# Recognition of a Paenibacillus racemase by a nanobody

The target was an Asp/Glu/hydantoin racemase from Paenibacillus. The site combined its N-terminal helix and adjoining loop with helices, loops and a strand from later in the chain.

Target sequence: MQCQLWYRQGGTNVNKLAIIHTTAVTIPLLKELASEILPGCTLLHWLDDSILSQLREGDEAAVQTVANKWSTYARYAEEAGAECILSACSSVGDIAERAAGTVSVPVVRIDDAMADLAVSRGRRIGVAATLETTMRPTLNLLHRKAADQQDSIQLIPLVVSEAYAKLMDGDQKGHDELLAEQLQQLAQQCEVVVLAQASMSRVIPALPKEIGSRILTSPRLGMERLKQLYFT

Starting nanobody (VHH): EVQLVESGGGLVQPGGSLTLSCAASGSTFDLNAMAWYRQAPGKKRELVAGIRSDGSTEYMDSVKGRFTISRDNAKNSVYLQMNSLRAEDTAVYYCAAQLRRSITLIYWGQGTLVTVSS

Structure prediction before any mutation:
Amino acid sequence: MQCQLWYRQGGTNVNKLAIIHTTAVTIPLLKELASEILPGCTLLHWLDDSILSQLREGDEAAVQTVANKWSTYARYAEEAGAECILSACSSVGDIAERAAGTVSVPVVRIDDAMADLAVSRGRRIGVAATLETTMRPTLNLLHRKAADQQDSIQLIPLVVSEAYAKLMDGDQKGHDELLAEQLQQLAQQCEVVVLAQASMSRVIPALPKEIGSRILTSPRLGMERLKQLYFT
Amino acid sequence: EVQLVESGGGLVQPGGSLTLSCAASGSTFDLNAMAWYRQAPGKKRELVAGIRSDGSTEYMDSVKGRFTISRDNAKNSVYLQMNSLRAEDTAVYYCAAQLRRSITLIYWGQGTLVTVSS
Repeated sequence: MQCQLWYRQGGTNVNKLAIIHTTAVTIPLLKELASEILPGCTLLHWLDDSILSQLREGDEAAVQTVANKWSTYARYAEEAGAECILSACSSVGDIAERAAGTVSVPVVRIDDAMADLAVSRGRRIGVAATLETTMRPTLNLLHRKAADQQDSIQLIPLVVSEAYAKLMDGDQKGHDELLAEQLQQLAQQCEVVVLAQASMSRVIPALPKEIGSRILTSPRLGMERLKQLYFT
Repeated sequence: EVQLVESGGGLVQPGGSLTLSCAASGSTFDLNAMAWYRQAPGKKRELVAGIRSDGSTEYMDSVKGRFTISRDNAKNSVYLQMNSLRAEDTAVYYCAAQLRRSITLIYWGQGTLVTVSS
């Protein structure tokens, strides 16, 4: 019910969508989903794969530098004719929301719909990441969704830093195995688990179906949110 | 960057009427949807009525036919006409608003108390 009120229904279709990425992995993923969910929509992609290391290794000045860069990319997207801007990375979620003040087109976070669904499904919500920079923005989003509905939630954060380290060393199999093990343990303690990074969804098929059904990811839900807001 | 100020609450007898007002100020040039919510003691805040910029409206079932939401786009204001008030309508009423460019953010007012009692 709340989602129906706050969504524009039957509005003007968006013909051009800009997606701002912090990793190349999300480009083919979101391109494929958009071709399925938003047929006929032209995609523009901006990628700055230096942002995640700047946020991880930097201080508050690095956060401001990233914010300035992200806002600049948003303005470039608007100048290129984008009618909506999608932030593909939860690490910059707060930055993306602030950038909405610098453009005249909607700015939407990929994880917004996932957060809404998580709060509606349970009170004990696991939040899994392999990067610490993703955790705080994801927790903040979930708390805001719960506060908007006056729901009391308990967030159980899990950052599997060893999985990220294995991936950076080229050990994708070790990354996937460790992450799957940790997700299964987290899911047993929670009514729902959200994956803070879209790239983590690749391990879900390896999980028991009972466990996998409790895990939410952002890419499909985010694209469906855009369809609901701005298409048909 | 958007502030919402409610007014018009008070004490009213069953069967009476009351009009709530909410004025939005700040960066409101792209104001999209506005709504009234209410919260009775010990209960969750619930949507009472909403109105979008295109004039379409939405009401909770228990208030249909008794409450009417309207908006004045020139004043960035939303109103709730409440008729045939009942004891169960007693609650704090909150105004909520949404900007088009920040579609996932909901702004909330401070609330105004409505008491329906003999």

All structures and binding outcomes described here were computed, and none came from an experiment. Numbering runs sequentially along each chain and follows no antibody scheme. Each candidate carried substitutions in the nanobody and was compared with the reference, the best design up to that point.

## I51P

I51, in CDR2, only grazed target L5. With proline in its place, the candidate was predicted to be a looser binder than the reference and was set aside. It could not be placed reliably on the target. Proline lacks a backbone NH and may have distorted the strand leading into CDR2.

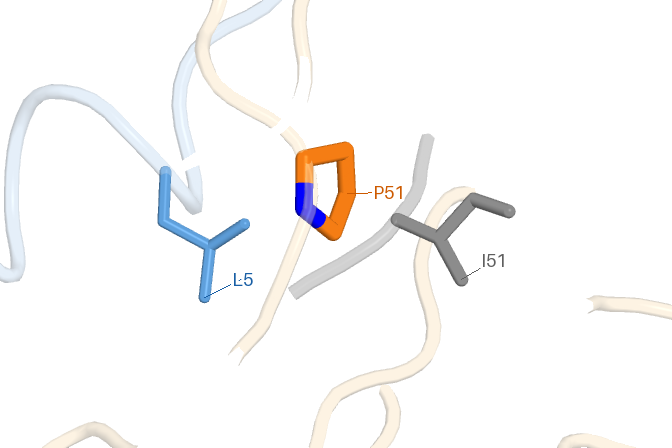
I51P overlaid on the reference pose near target L5, with the old side chain gray, the new one orange and the target residue blue. These views use one predicted model apiece and draw its polar contacts as dashes; the discussion ignores those that don't recur across predictions.

## R52K and I106L

R52, in CDR2, hydrogen-bonded to the backbone of target L5 and lay against target R8 despite their like charges. I106, in CDR3, touched target W6. Together, R52K and I106L reduced predicted binding, and the reference stood. No dependable complex emerged to show which conservative change mattered.

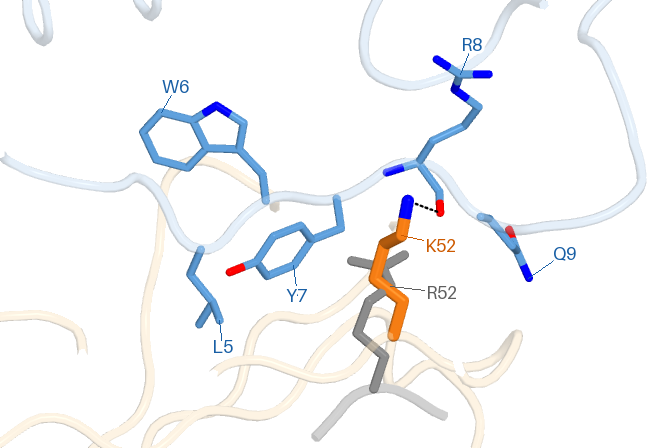
R52K beside target L5, W6, Y7, R8 and Q9.

## A35L and A97K

A35, in CDR1, rested against target W6, which A97 in CDR3 only brushed. A35L with A97K left the nanobody a far weaker predicted binder, and both were dropped. Its placement was uncertain, but either longer side chain could have crowded the space around the indole ring.

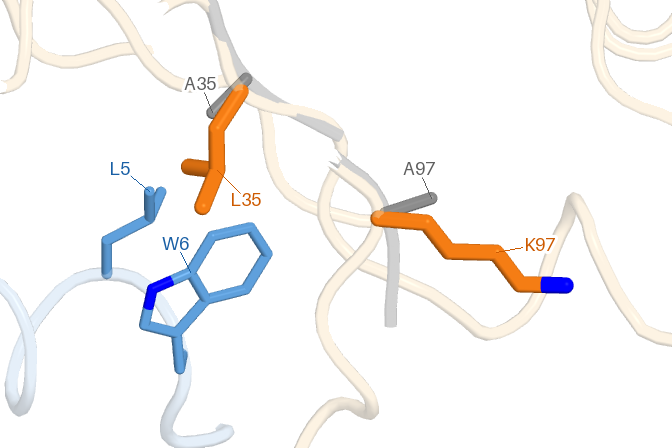
A35L and A97K overlaid on the reference pose, with target L5 and W6.

## A33I

A33, in CDR1, touched target W6. With isoleucine there, the candidate was predicted to bind more tightly and became the reference.

I33 reached target L5 as well as W6, probably burying more of this hydrophobic pair. Binder N32 gained a hydrogen bond to target Q9, and binder K44 and R52 gained bonds to the target backbone at Q149 and R8, respectively. Binder R45 lost its bond to the backbone of target A147.

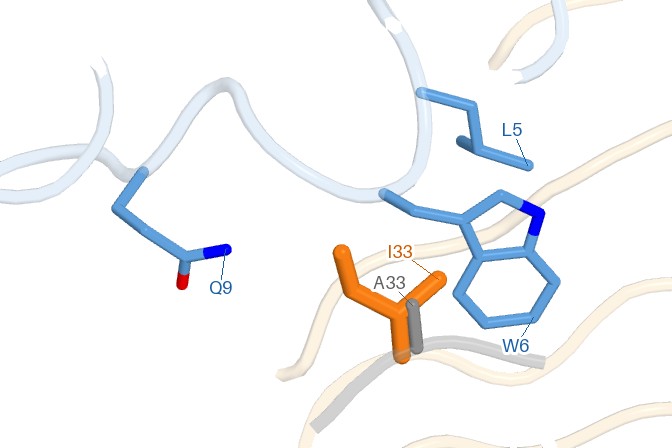
A33I beside target L5, W6 and Q9.

## I103L and T104K

In CDR3, I103 contacted target Q9 and L229, while T104 lay against target D112 and hydrogen-bonded to it. I103L and T104K together sharply reduced predicted binding and were not kept. The complex was poorly defined. Lysine might seem suited to aspartate, but it may have been too long to replace threonine's close contact; its effect could not be separated from that of leucine.

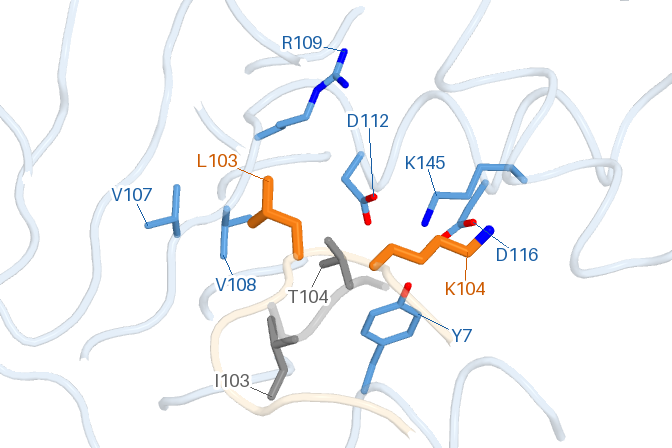
I103L and T104K overlaid on the reference pose, with target residues including Y7, V108 and D112.

## A97L and Q98M

A97 lay at the fringe of target W6, while Q98 in CDR3 both touched that residue and hydrogen-bonded to its backbone. A97L with Q98M left a far weaker predicted binder, so the reference remained. No binding geometry could be trusted. Methionine cannot reproduce the amide's hydrogen bond, although leucine's bulk was also a plausible cause.

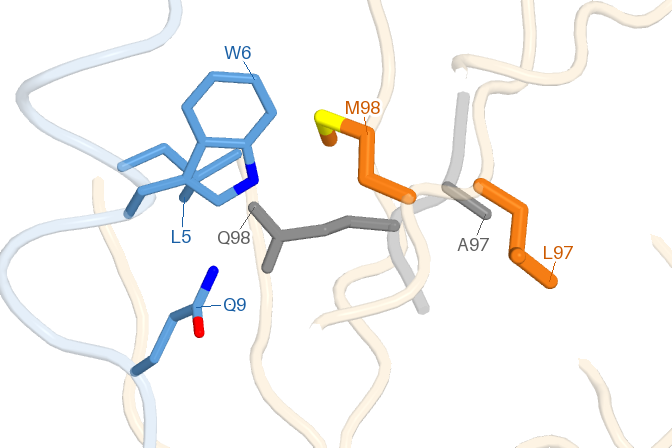
A97L and Q98M near target L5, W6 and Q9.

## Q98N and I103L

Q98N shortened the amide side chain that held the backbone of target W6, and I103L moved a branch point beside target Q9 and L229. The resulting candidate was predicted to bind far more loosely and was discarded.

N98 still touched W6 but lost the hydrogen bond, and L103 contacted target L229 and Y230. Binder R101 gained a bond to the backbone of target A100, while binder K44 lost its bond to target Q149. Asparagine's shorter reach was a likely liability, though it was not tested alone.

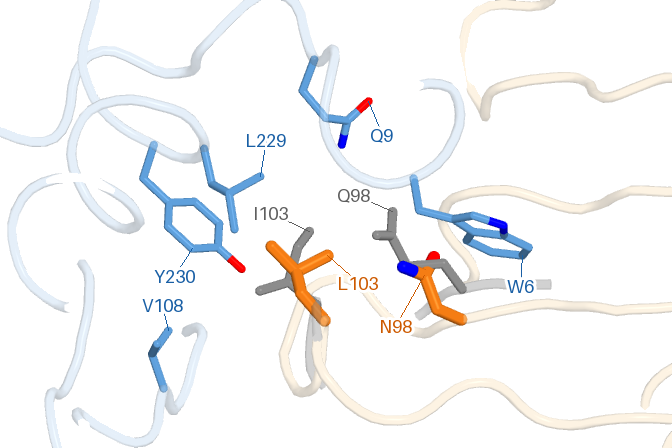
Q98N and I103L with target W6, Q9, V108, L229 and Y230.

## I106T

I106 was among the binder side chains surrounding target W6. Threonine there greatly reduced predicted binding, and isoleucine was retained. No reliable model of the complex resulted. Threonine keeps the β-branch but is smaller and polar, which suggested that the indole needed nonpolar cover on this side.

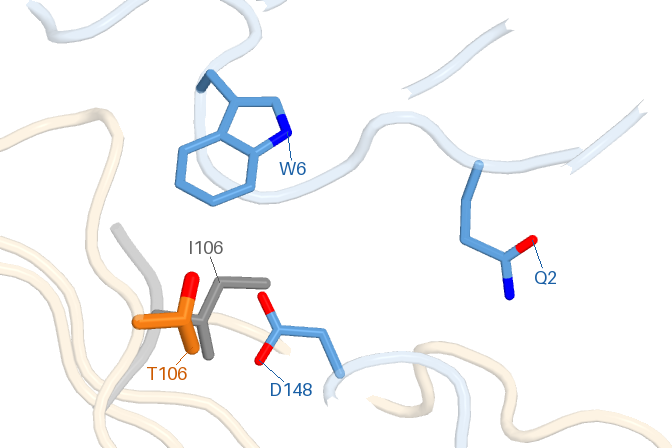
I106T near target Q2, W6 and D148.

## L105K

L105, in CDR3, leaned on target R144. L105K left the nanobody about as good a predicted binder, and the reference was unchanged. K105 made only marginal contact with R144. Since neither the reduced packing nor the like charge carried a clear cost, this contact probably contributed little.

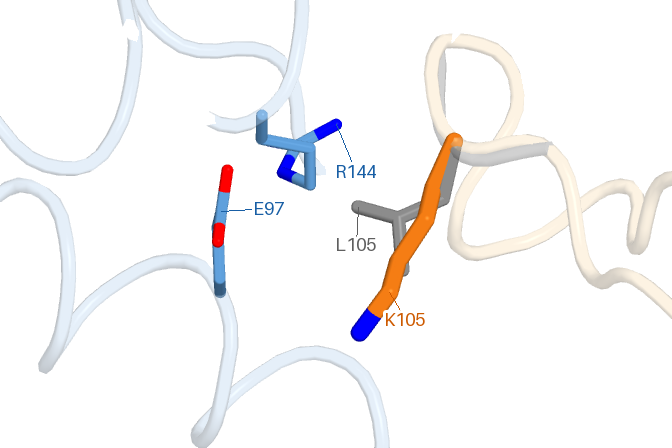
L105K with target E97 and R144.

## S102Y

S102, in CDR3, scarcely reached target A100. With tyrosine there, the candidate was predicted to be a looser binder and was not adopted.

Y102 lay against target E97 and A100, but the backbone-to-backbone hydrogen bond between binder R101 and target V107 disappeared, as did the bond from binder K44 to target Q149. Accommodating the ring may have drawn CDR3 away from the target strand.

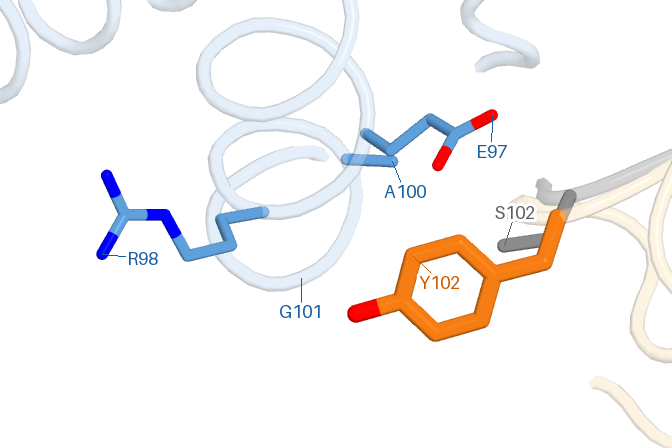
S102Y beside target E97, R98, A100 and G101.

## A96D and L105F

A96, in CDR3, touched target W6, and L105 touched target R144. In combination, A96D and L105F severely reduced predicted binding, and neither was carried forward. The candidate had no well-defined placement. Aspartate was the likelier cause, since burying a carboxylate beside an indole would strip away its water without supplying a countercharge.

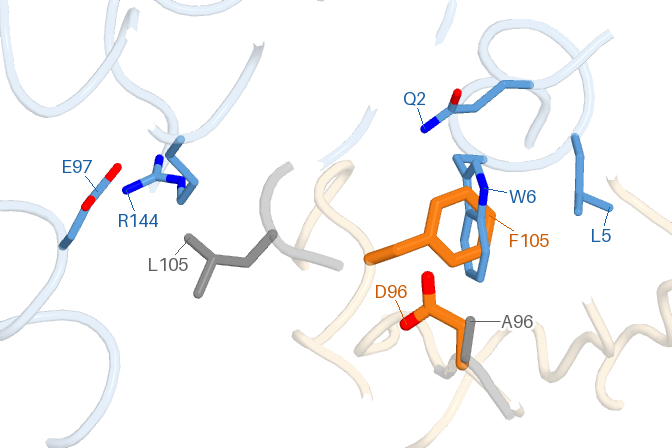
A96D and L105F overlaid on the reference pose, with target residues including W6 and R144.

## T104F

T104 sat against target D112 and shared a hydrogen bond with it. T104F left a far weaker predicted binder, so threonine stayed. The new contacts could not be assigned with confidence. Phenylalanine removed the hydroxyl and brought a large nonpolar ring toward a carboxylate, and either change could explain the loss.

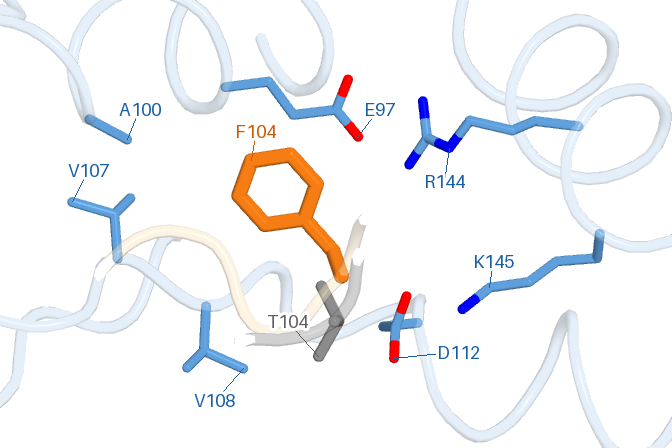
T104F among target residues including V107, V108, D112 and K145.

## I103N

I103 lay against target Q9 and L229. With asparagine there, the candidate was predicted to bind far more loosely and was rejected. Its position on the target was unresolved. Because asparagine is only somewhat smaller, its polarity was the likely difficulty beside the hydrophobic L229.

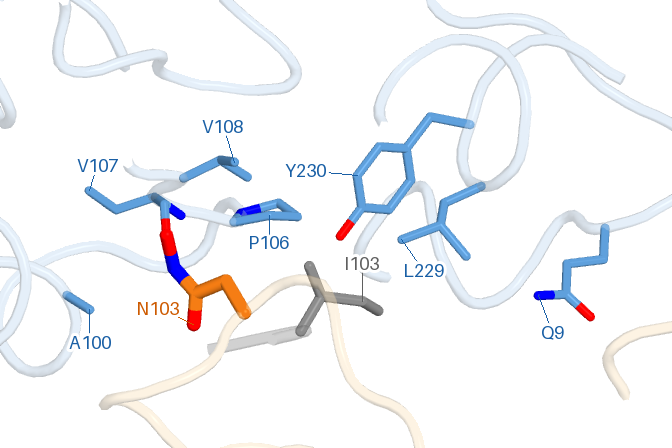
I103N with target residues including Q9, P106, V108 and L229.

## I33R and Q98M

I33 covered target L5 and W6, and Q98 touched W6 and bonded to its backbone. I33R and Q98M together strongly reduced predicted binding, and the reference held. No convincing complex was obtained. A charge on the hydrophobic patch, the missing amide, or both could have been responsible.

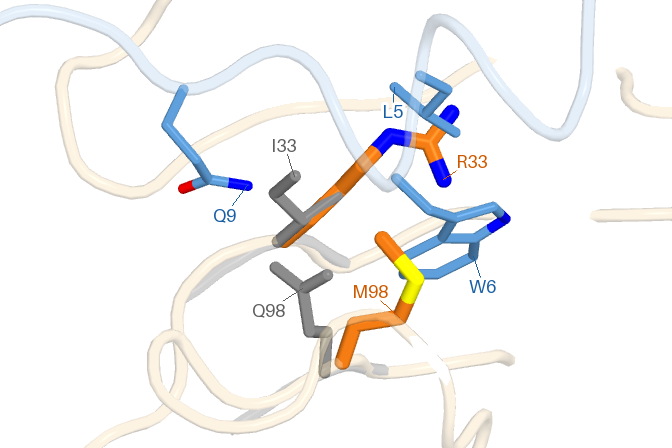
I33R and Q98M overlaid on the reference pose, with target L5, W6 and Q9.

## I33V and I103P

I33V trimmed the side chain on target L5 and W6, while I103P replaced the one on target Q9 and L229. The pair left the nanobody a stronger predicted binder, and this candidate became the reference.

V33 kept both contacts, and P103 nestled against target P106, V108 and L229. Binder R52 added contact with target L5 and a hydrogen bond to the backbone of target Q4. Proline may have fitted this nonpolar surface while stiffening CDR3, but neither substitution could be credited separately.

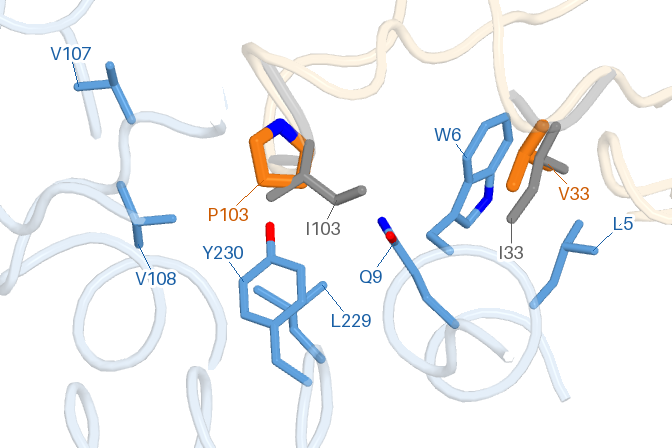
I33V and I103P with target residues including L5, W6, V108 and L229.

## E58K

E58, in CDR2, rested on target L5. With lysine there, the candidate was predicted to be a far looser binder, and glutamate was kept.

The nanobody shifted, bringing K58 against target W6. Binder Y37 stopped packing against W6, and binder K44 and R45 lost their bonds to the target backbone at Q149 and D148. New contacts, from Y37 to the backbone of target C3 and from binder Q39 to target Q150, apparently did not compensate. Reversing the charge near binder R52 and target R8 may have made an already positive region repulsive.

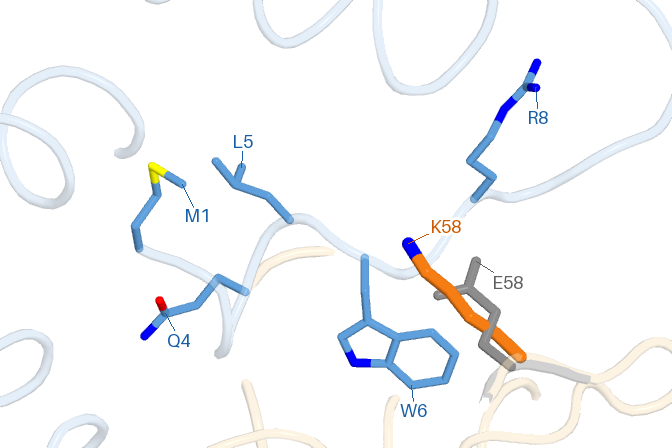
E58K near target M1, Q4, L5, W6 and R8.

## L105F

L105, which touched target R144, was replaced by phenylalanine with no accompanying change. L105F did not appreciably alter predicted binding, and leucine was retained. F105 kept the R144 contact, and binder Q98 gained a hydrogen bond to target Q9. This tolerance pointed to A96D as the harmful member of the earlier pair, although the reference had changed in between.

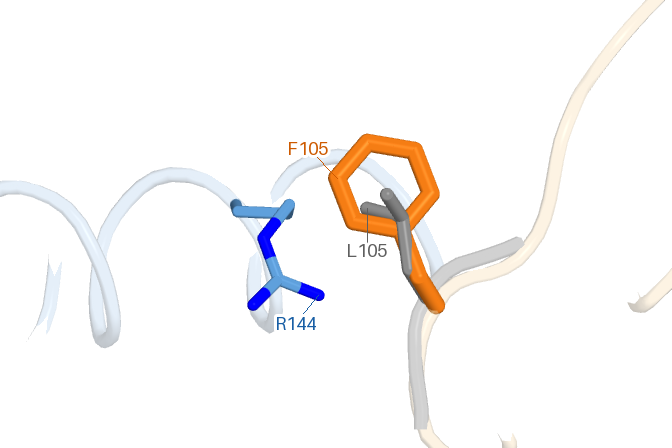
L105F beside target R144.

## The final design and the preferences of the site

The best design was the candidate that introduced V33 and P103. It differed from the start by A33V and I103P and was predicted to bind far better, with moderate confidence in the modelled interface.

Final sequence: EVQLVESGGGLVQPGGSLTLSCAASGSTFDLNVMAWYRQAPGKKRELVAGIRSDGSTEYMDSVKGRFTISRDNAKNSVYLQMNSLRAEDTAVYYCAAQLRRSPTLIYWGQGTLVTVSS

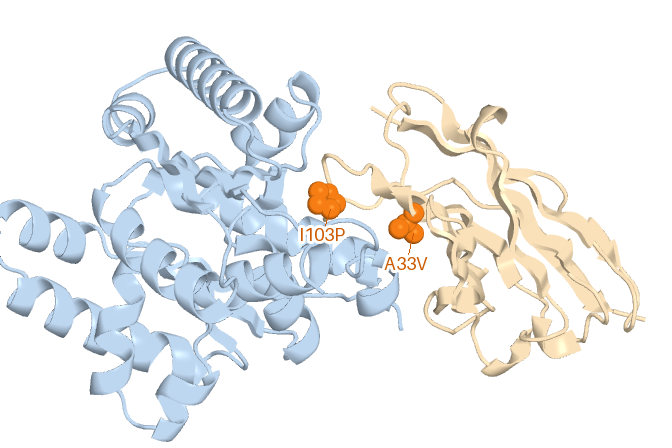
The final complex, with the target pale blue, the nanobody pale orange and side chains that differ from the start as orange spheres.

The predictions favored a close enclosure of target W6 by binder V33, A35, Y37, A96, Q98 and I106. They preferred a branched aliphatic residue at 33, which also reached target L5, and isoleucine over threonine at 106. Alanines at 35, 96 and 97 and glutamine at 98 also appeared preferable, though that evidence came only from paired substitutions.

Along CDR3, they favored a nonpolar residue at 103, with proline in the best design, a small hydrogen-bonding residue at 104 facing target D112, and the backbone pairing of R101 with target V107. Position 105 accepted leucine, lysine or phenylalanine. Framework residues Q39, K44, R45 and W108 supplied polar contacts to target D148 through D151, including a salt bridge between K44 and D151, but were never varied.

The predictions disfavored proline at 51, lysine at 58, aromatic bulk at 102 or 104, polar replacements at 103 or 106 and, less directly, new charges around target W6.